A lysine on one of the target's helices stands out at this site, with the starting binder's side chains gathered around it. The target is the alpha-glucosidase SusB from Sphingobacteriaceae, possibly just one domain of it, and the binder is a 93-residue miniprotein. All structures and outcomes here are predictions rather than measurements, and real binding may differ.

Target sequence: MHTTLVKQLALYVTMYSPLQMAADLPENYEAHQDAFQFIKDVGVDWDDTKILEAEPGDYITIARKEKGKANWFIGAITDENSRQSLISLSFLDKGKKYATIIYKDGKDADWKTNPEAYTIEKRIVTSSSTLKLNLAKGGGAAISLIPVR

Starting binder: GRKVRIIVMRNKKTGKYNIVVKVSGEKPQELEVDYDPDNGDEEKLKKALKKFLKKKFKDLSDKEVKQIIKNIIKLLKIKGYKVLVAQFELKKN

Computed backbone of the complex, before any changes:
Amino acid sequence: MHTTLVKQLALYVTMYSPLQMAADLPENYEAHQDAFQFIKDVGVDWDDTKILEAEPGDYITIARKEKGKANWFIGAITDENSRQSLISLSFLDKGKKYATIIYKDGKDADWKTNPEAYTIEKRIVTSSSTLKLNLAKGGGAAISLIPVR
Amino acid sequence: GRKVRIIVMRNKKTGKYNIVVKVSGEKPQELEVDYDPDNGDEEKLKKALKKFLKKKFKDLSDKEVKQIIKNIIKLLKIKGYKVLVAQFELKKN
Repeated sequence: MHTTLVKQLALYVTMYSPLQMAADLPENYEAHQDAFQFIKDVGVDWDDTKILEAEPGDYITIARKEKGKANWFIGAITDENSRQSLISLSFLDKGKKYATIIYKDGKDADWKTNPEAYTIEKRIVTSSSTLKLNLAKGGGAAISLIPVR
Repeated sequence: GRKVRIIVMRNKKTGKYNIVVKVSGEKPQELEVDYDPDNGDEEKLKKALKKFLKKKFKDLSDKEVKQIIKNIIKLLKIKGYKVLVAQFELKKN
């Protein structure tokens, strides 16, 4: 599969199927337990879906609300071309803060030459926040947003 | 029914398995097991999994617990992987 590690995480948000098995998980998960946490946390069923950006065949950024909870998850994926995205979080509930974990393609990540490079950023966001996402070639971003108040 | 994700992960250093179960609406729960899919005591494993699932997911029926266990055992028997993920919906009958 022509993907970075982070794009594989993002696919758990962007793809929909109750019976789908993931084909290409990180094989050395012991070395990437921090990144693998996203696959443990991401929702299995959804109450809401917001398509934040899309160009069929090229890229998509999707936000989904976990069924029965106030948690949101965002997946962003691109094709062979790297991409910079600026994402408004205005879909979040006003007046709430979200503990946010951003799984990002690392510096010089590339599906072919450097597919496992990633970084993890934590911050607090609100409905007025904007996120800047740098997607590597064959890359993505995966984000969990858990309300704190 | 309720949707479930099962993750089965093999630790190369110890040969043990970590099993993660995420049920819709619940926090993910993880159990480490020392089990050999070729030679291990499957009934002993099923009993441990039942105890774990009932303790961690109090709203699951006995039938739902059995379905989860069946899928965990199925994944453990698949060779040539370090991590396998299955997502499915629990059947009522």

That lysine is K40. The binder's I7, M9, V20 and P28 rest against it, and its E30 pairs with the charge. Nearby, the binder's R5 reaches the target's backbone. Each step makes one or more replacements in the parent, the best design up to that point.

Q: What does K3Y do on the binder's first strand?

A: Computed binding stays about level. Lysine forms a salt bridge with the target's D45 and a hydrogen bond to its Y16. Tyrosine gives up both but still lies against V44 and D45, so those polar links appear dispensable. The parent keeps K3.

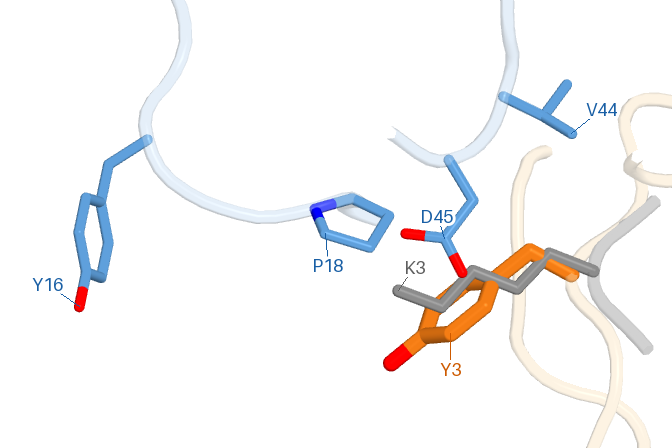
K3Y near the target's Y16, V44 and D45, with the old side chain in gray, the new one in orange and target residues in blue. Here and below, any dashes link polar atoms that lie close in one sampled model; only those that persist from model to model count as bonds in the text.

Q: What happens when K82A shortens a loop side chain?

A: The replacement is expected neither to help nor to hurt. Alanine touches the target's E27 just as lysine does, suggesting that this contact needs neither length nor charge. The parent is unchanged.

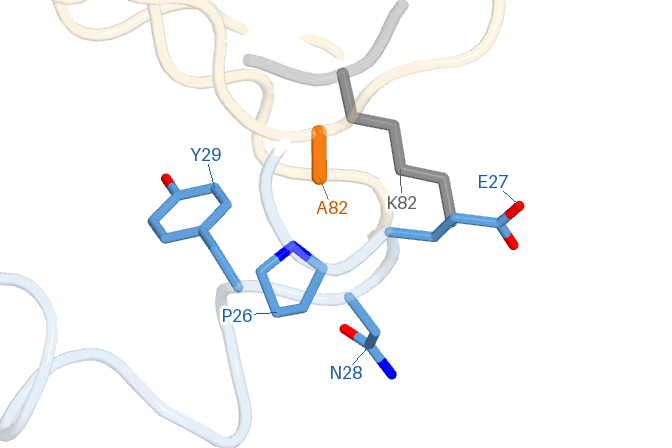
K82A beside the target's E27, N28 and Y29.

Q: How does K27E, a charge reversal in another loop, fare?

A: Computed binding goes up. The binder's lysine only grazes the target's K69, which has the same charge, whereas glutamate forms a salt bridge with it. Trading likely repulsion for attraction is a natural explanation, and K27E enters the parent.

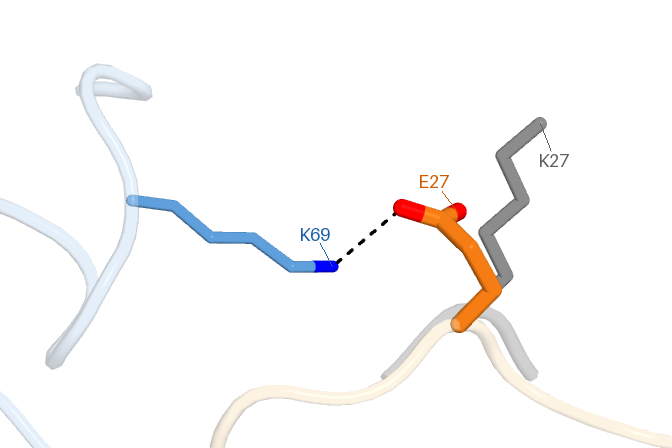
K27E and the target's K69.

Q: What about E26Q, one position earlier?

A: It performs much like the parent in silico. The binder's E26 has a backbone hydrogen bond to the target's K69, while glutamine only brushes K69 and E66. The binder's I7 and M9 also lose touch with the target's F36. These contacts seem to matter little, and E26 stays.

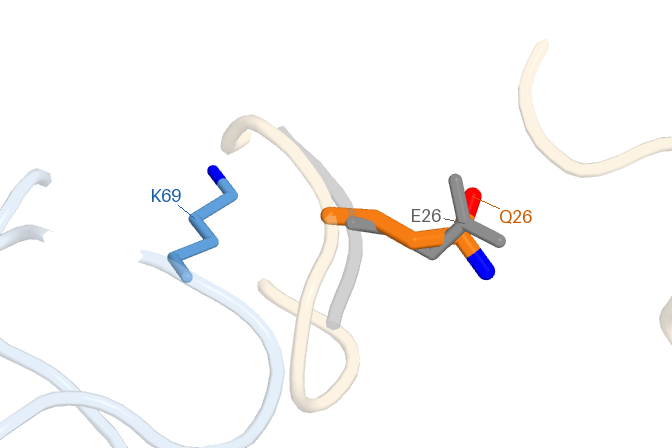
E26Q and the target's K69.

Q: What comes of V20A on the second strand?

A: Predicted binding is essentially unchanged. Valine leans on the target's K40, which alanine hardly reaches. Other binder side chains surround that lysine, which may be why one can shrink at little cost. V20 remains.

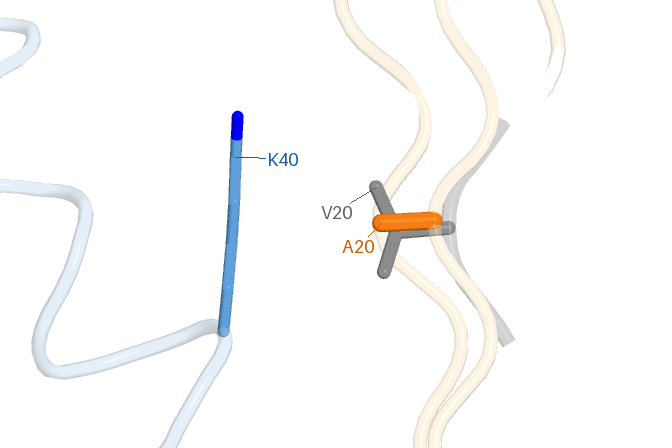
V20A beside the target's K40.

Q: How does K82R compare with the parent?

A: The two are computed to bind about equally. Lysine contacts the target's E27 and Y29. Arginine instead lies against the target's P26, hydrogen bonds to its backbone and forms a salt bridge with the target's E30. The new bonds bring no clear benefit, perhaps because water competes for them, and K82R is set aside.

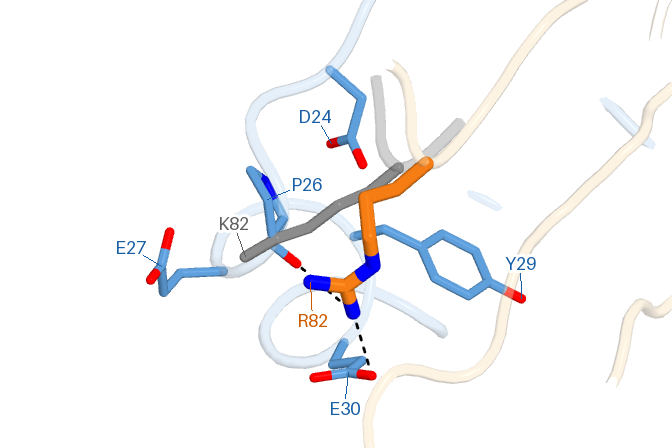
K82R among the target's P26, E27, Y29 and E30.

Q: What do N11E, N71S and V85L do together?

A: The design is predicted to bind more weakly. On the first strand, the binder's N11 skims the target's Y29 and E30, while glutamate makes no lasting contact. Position 71, in a helix, stays clear of the target either way. On the fourth strand, leucine keeps valine's contact with the target's Y12 and adds a backbone hydrogen bond to A22.

An acid near the target's E30 could be unwelcome, but the contacts do not settle which replacement is responsible. All three are dropped.

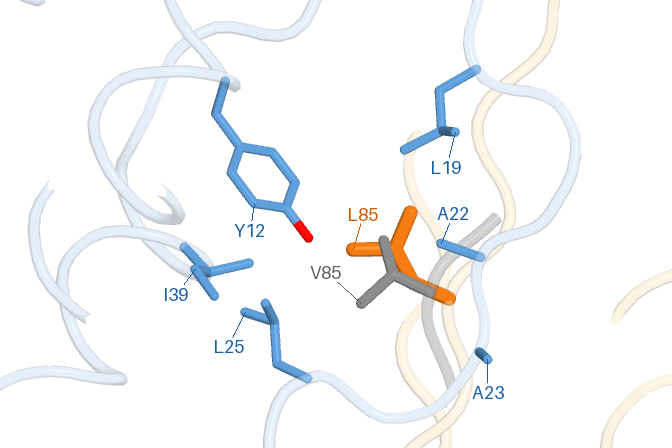
V85L near the target's Y12, A22 and A23.

Q: What is the effect of P28Y, in the loop beside the target's K40?

A: This replacement is computed to be favorable. Proline simply rests on K40, whereas tyrosine keeps that contact and adds a hydrogen bond to the target's Q37. A ring can lie along a lysine's hydrocarbon stem while its hydroxyl reaches a polar neighbor, which probably outweighs the contacts lost elsewhere with the target's L25 and Y29. Y28 joins the parent.

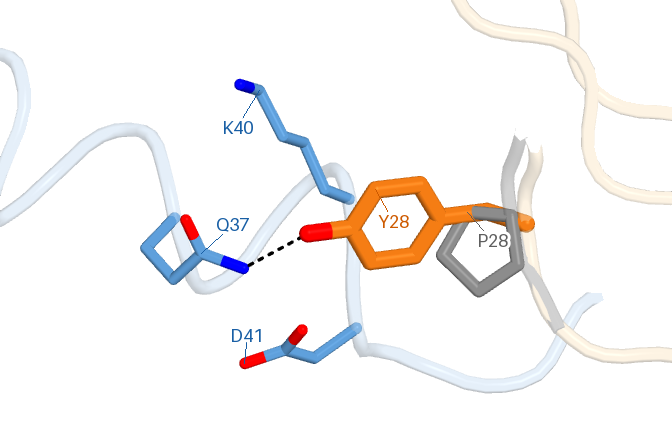
P28Y with the target's Q37, K40 and D41.

Q: How does the combination of R5E, R10K and Y81L turn out?

A: Computed binding goes down sharply. The binder's R5, on the first strand, hydrogen bonds to the backbone of the target's I39, V42 and G43, where a helix gives way to a loop. Glutamate retains only a contact with V44. The binder's K22 takes up bonds to I39 and V42 but loses its salt bridge with the target's E66.

Meanwhile, binder position 10 goes from a faint touch to a backbone hydrogen bond with the target's Y29, and position 81 shifts from the target's A23 to D24. R5E is the main suspect, since glutamate cannot donate hydrogen bonds to backbone carbonyls, but this step does not isolate it. Nothing is kept.

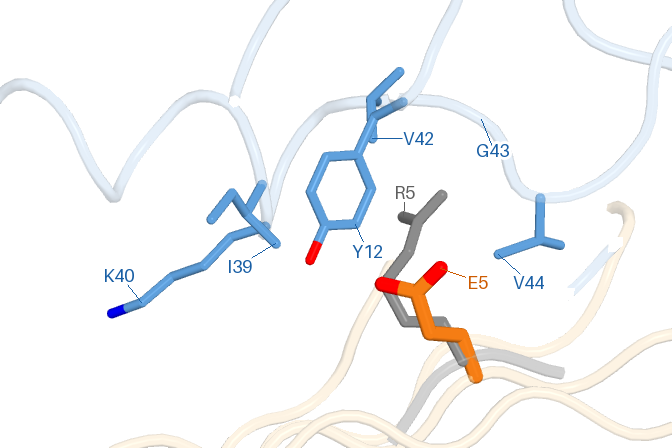
R5E near the target's I39, V42, G43 and V44.

Q: What follows from making K3H, K82T and V83F at once?

A: The trio outperforms the parent in silico. Histidine stays against the target's V44 and D45, without lysine's salt bridge. Threonine settles against the target's E27, which lysine only skims in this parent. On the fourth strand, phenylalanine keeps valine's contacts with the target's Y29 and F36 and extends to I39, which the binder's R5 now also rests against.

A larger ring plausibly suits this hydrophobic patch, though no replacement here is tested alone and none can take the credit. All three are carried forward.

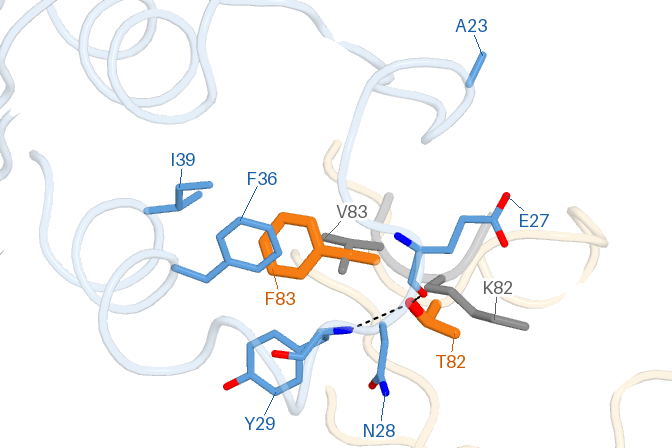
V83F and K82T with the target's E27, Y29, F36 and I39.

Q: What does R5F do by itself?

A: It is expected to hurt badly, and the design has no reliably predicted position on the target, so its contacts cannot be read. Phenylalanine offers bulk but cannot reproduce arginine's hydrogen bonds to the target's I39, V42 and G43. This suggests that those bonds anchor the interface. The parent keeps R5.

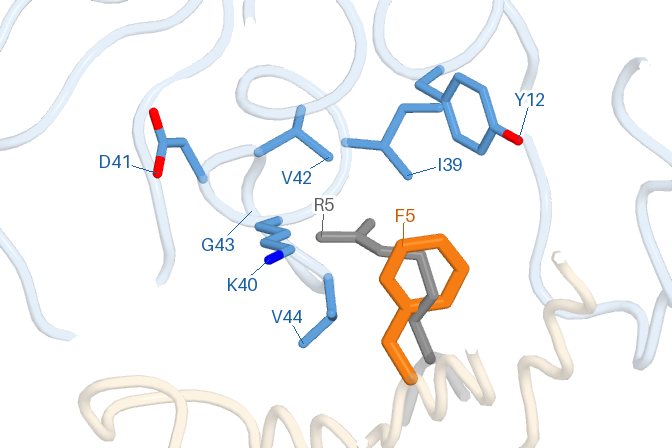
R5F with the target's I39, V42, G43 and V44.

Q: Does E26S change anything?

A: Computed binding hardly moves. Serine preserves the backbone hydrogen bond to the target's K69. Together with E26Q, this suggests that binder position 26 has little need of a negative charge. The parent stands.

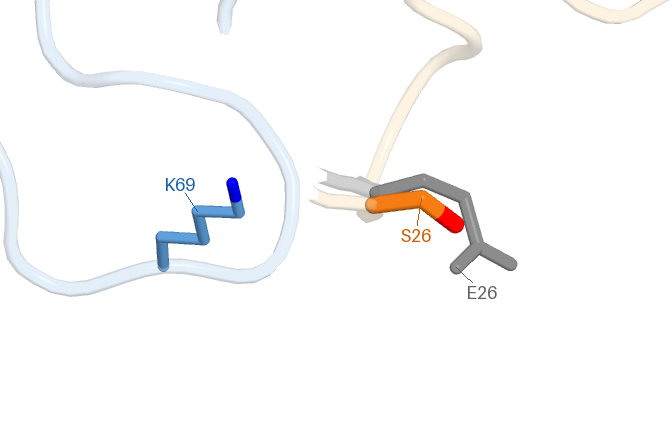
E26S and the target's K69.

Q: What happens when Y28P restores the original proline?

A: The reversal underperforms in silico. The hydrogen bond to the target's Q37 disappears and the contact with K40 becomes marginal. The binder's V85 also leaves the target's Y12, though new contacts appear with its M21 and A23. Tyrosine is thus favored over proline in two different parents, and it stays.

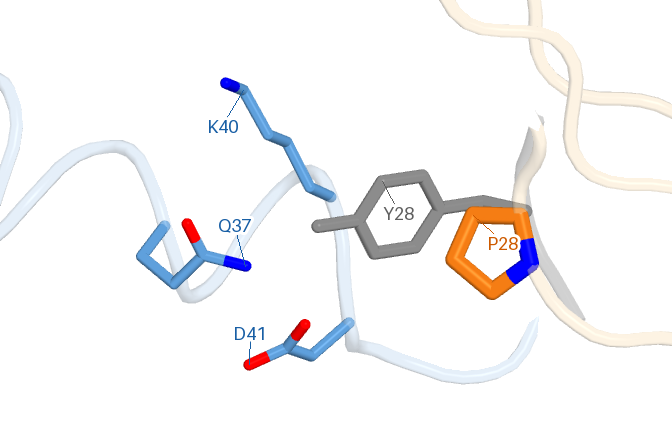
Y28P with the target's Q37, K40 and D41.

Q: How do R5M, V23S and A86S fare as a set?

A: They are computed to be strongly unfavorable. Methionine lies against the target's Y12 and V44 but makes none of arginine's hydrogen bonds. The binder's K22 again turns to that stretch of target backbone and abandons E66, evidently without making up the loss.

Binder position 23 only grazes the target's V44 before and after, and position 86 stays out of contact. The serines could disturb their strands, but the result fits the earlier losses of R5. The set is discarded.

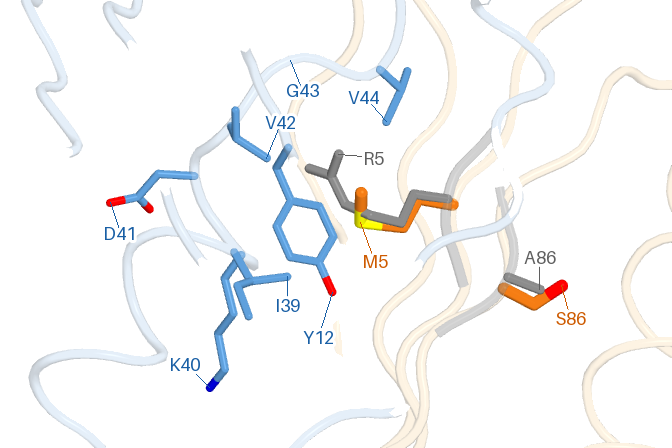
R5M and A86S, shown with the target's Y12, I39, V42, G43 and V44.

Q: What about K12M, Y81L and L84Y?

A: Predicted binding is about the same as the parent's. In a binder loop, methionine keeps lysine's backbone hydrogen bond to the target's E30 and also leans against that residue. Positions 81 and 84 go from no stable contact to light touches, L81 with the target's A23 and D24, and Y84 with its A22. These peripheral contacts seem to add little, and none of the replacements is adopted.

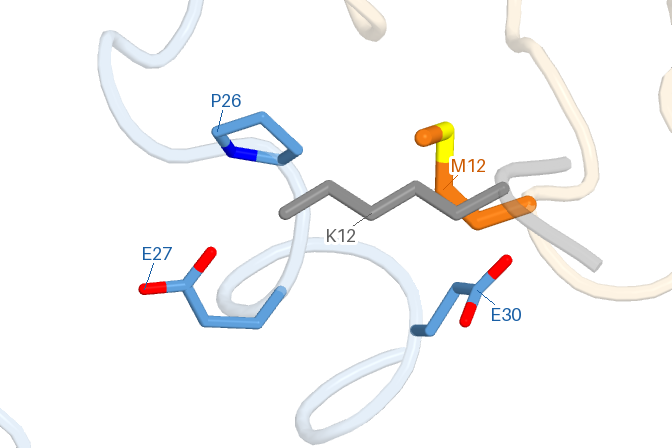
K12M near the target's P26, E27 and E30.

The best design overall carries K3H, K27E, P28Y, K82T and V83F. It is predicted to bind much more tightly than the starting binder, with a confidently modelled interface.

Final binder: GRHVRIIVMRNKKTGKYNIVVKVSGEEYQELEVDYDPDNGDEEKLKKALKKFLKKKFKDLSDKEVKQIIKNIIKLLKIKGYTFLVAQFELKKN

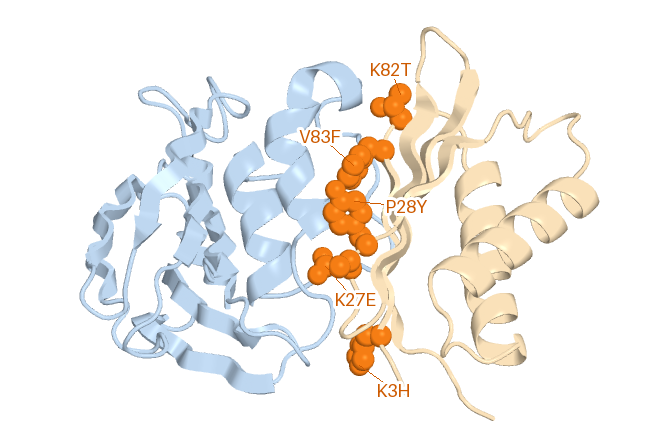
The final complex, with the target in pale blue, the binder in pale orange and side chains that differ from the start as orange spheres.

Above all, the predictions favor arginine at binder position 5, donating hydrogen bonds to the target's backbone at I39, V42 and G43. Every design with an acidic or hydrophobic residue there is computed to bind far more weakly.

Around the target's K40, they favor tyrosine over proline at binder position 28, where it also reaches the target's Q37, while the binder's I7, M9 and E30 supply hydrophobic contact and an opposite charge. Facing the target's K69, position 27 does better with glutamate than with lysine. Phenylalanine at 83 fits the target's Y29, F36 and I39, although its benefit is seen only alongside H3 and T82.

Binder positions 3, 20, 26 and 82 tolerate the alternatives tried, and extra bonds at the rim do not necessarily raise predicted binding. The things to avoid are losing R5, putting proline at 28 and setting a positive charge at 27 against the target's K69.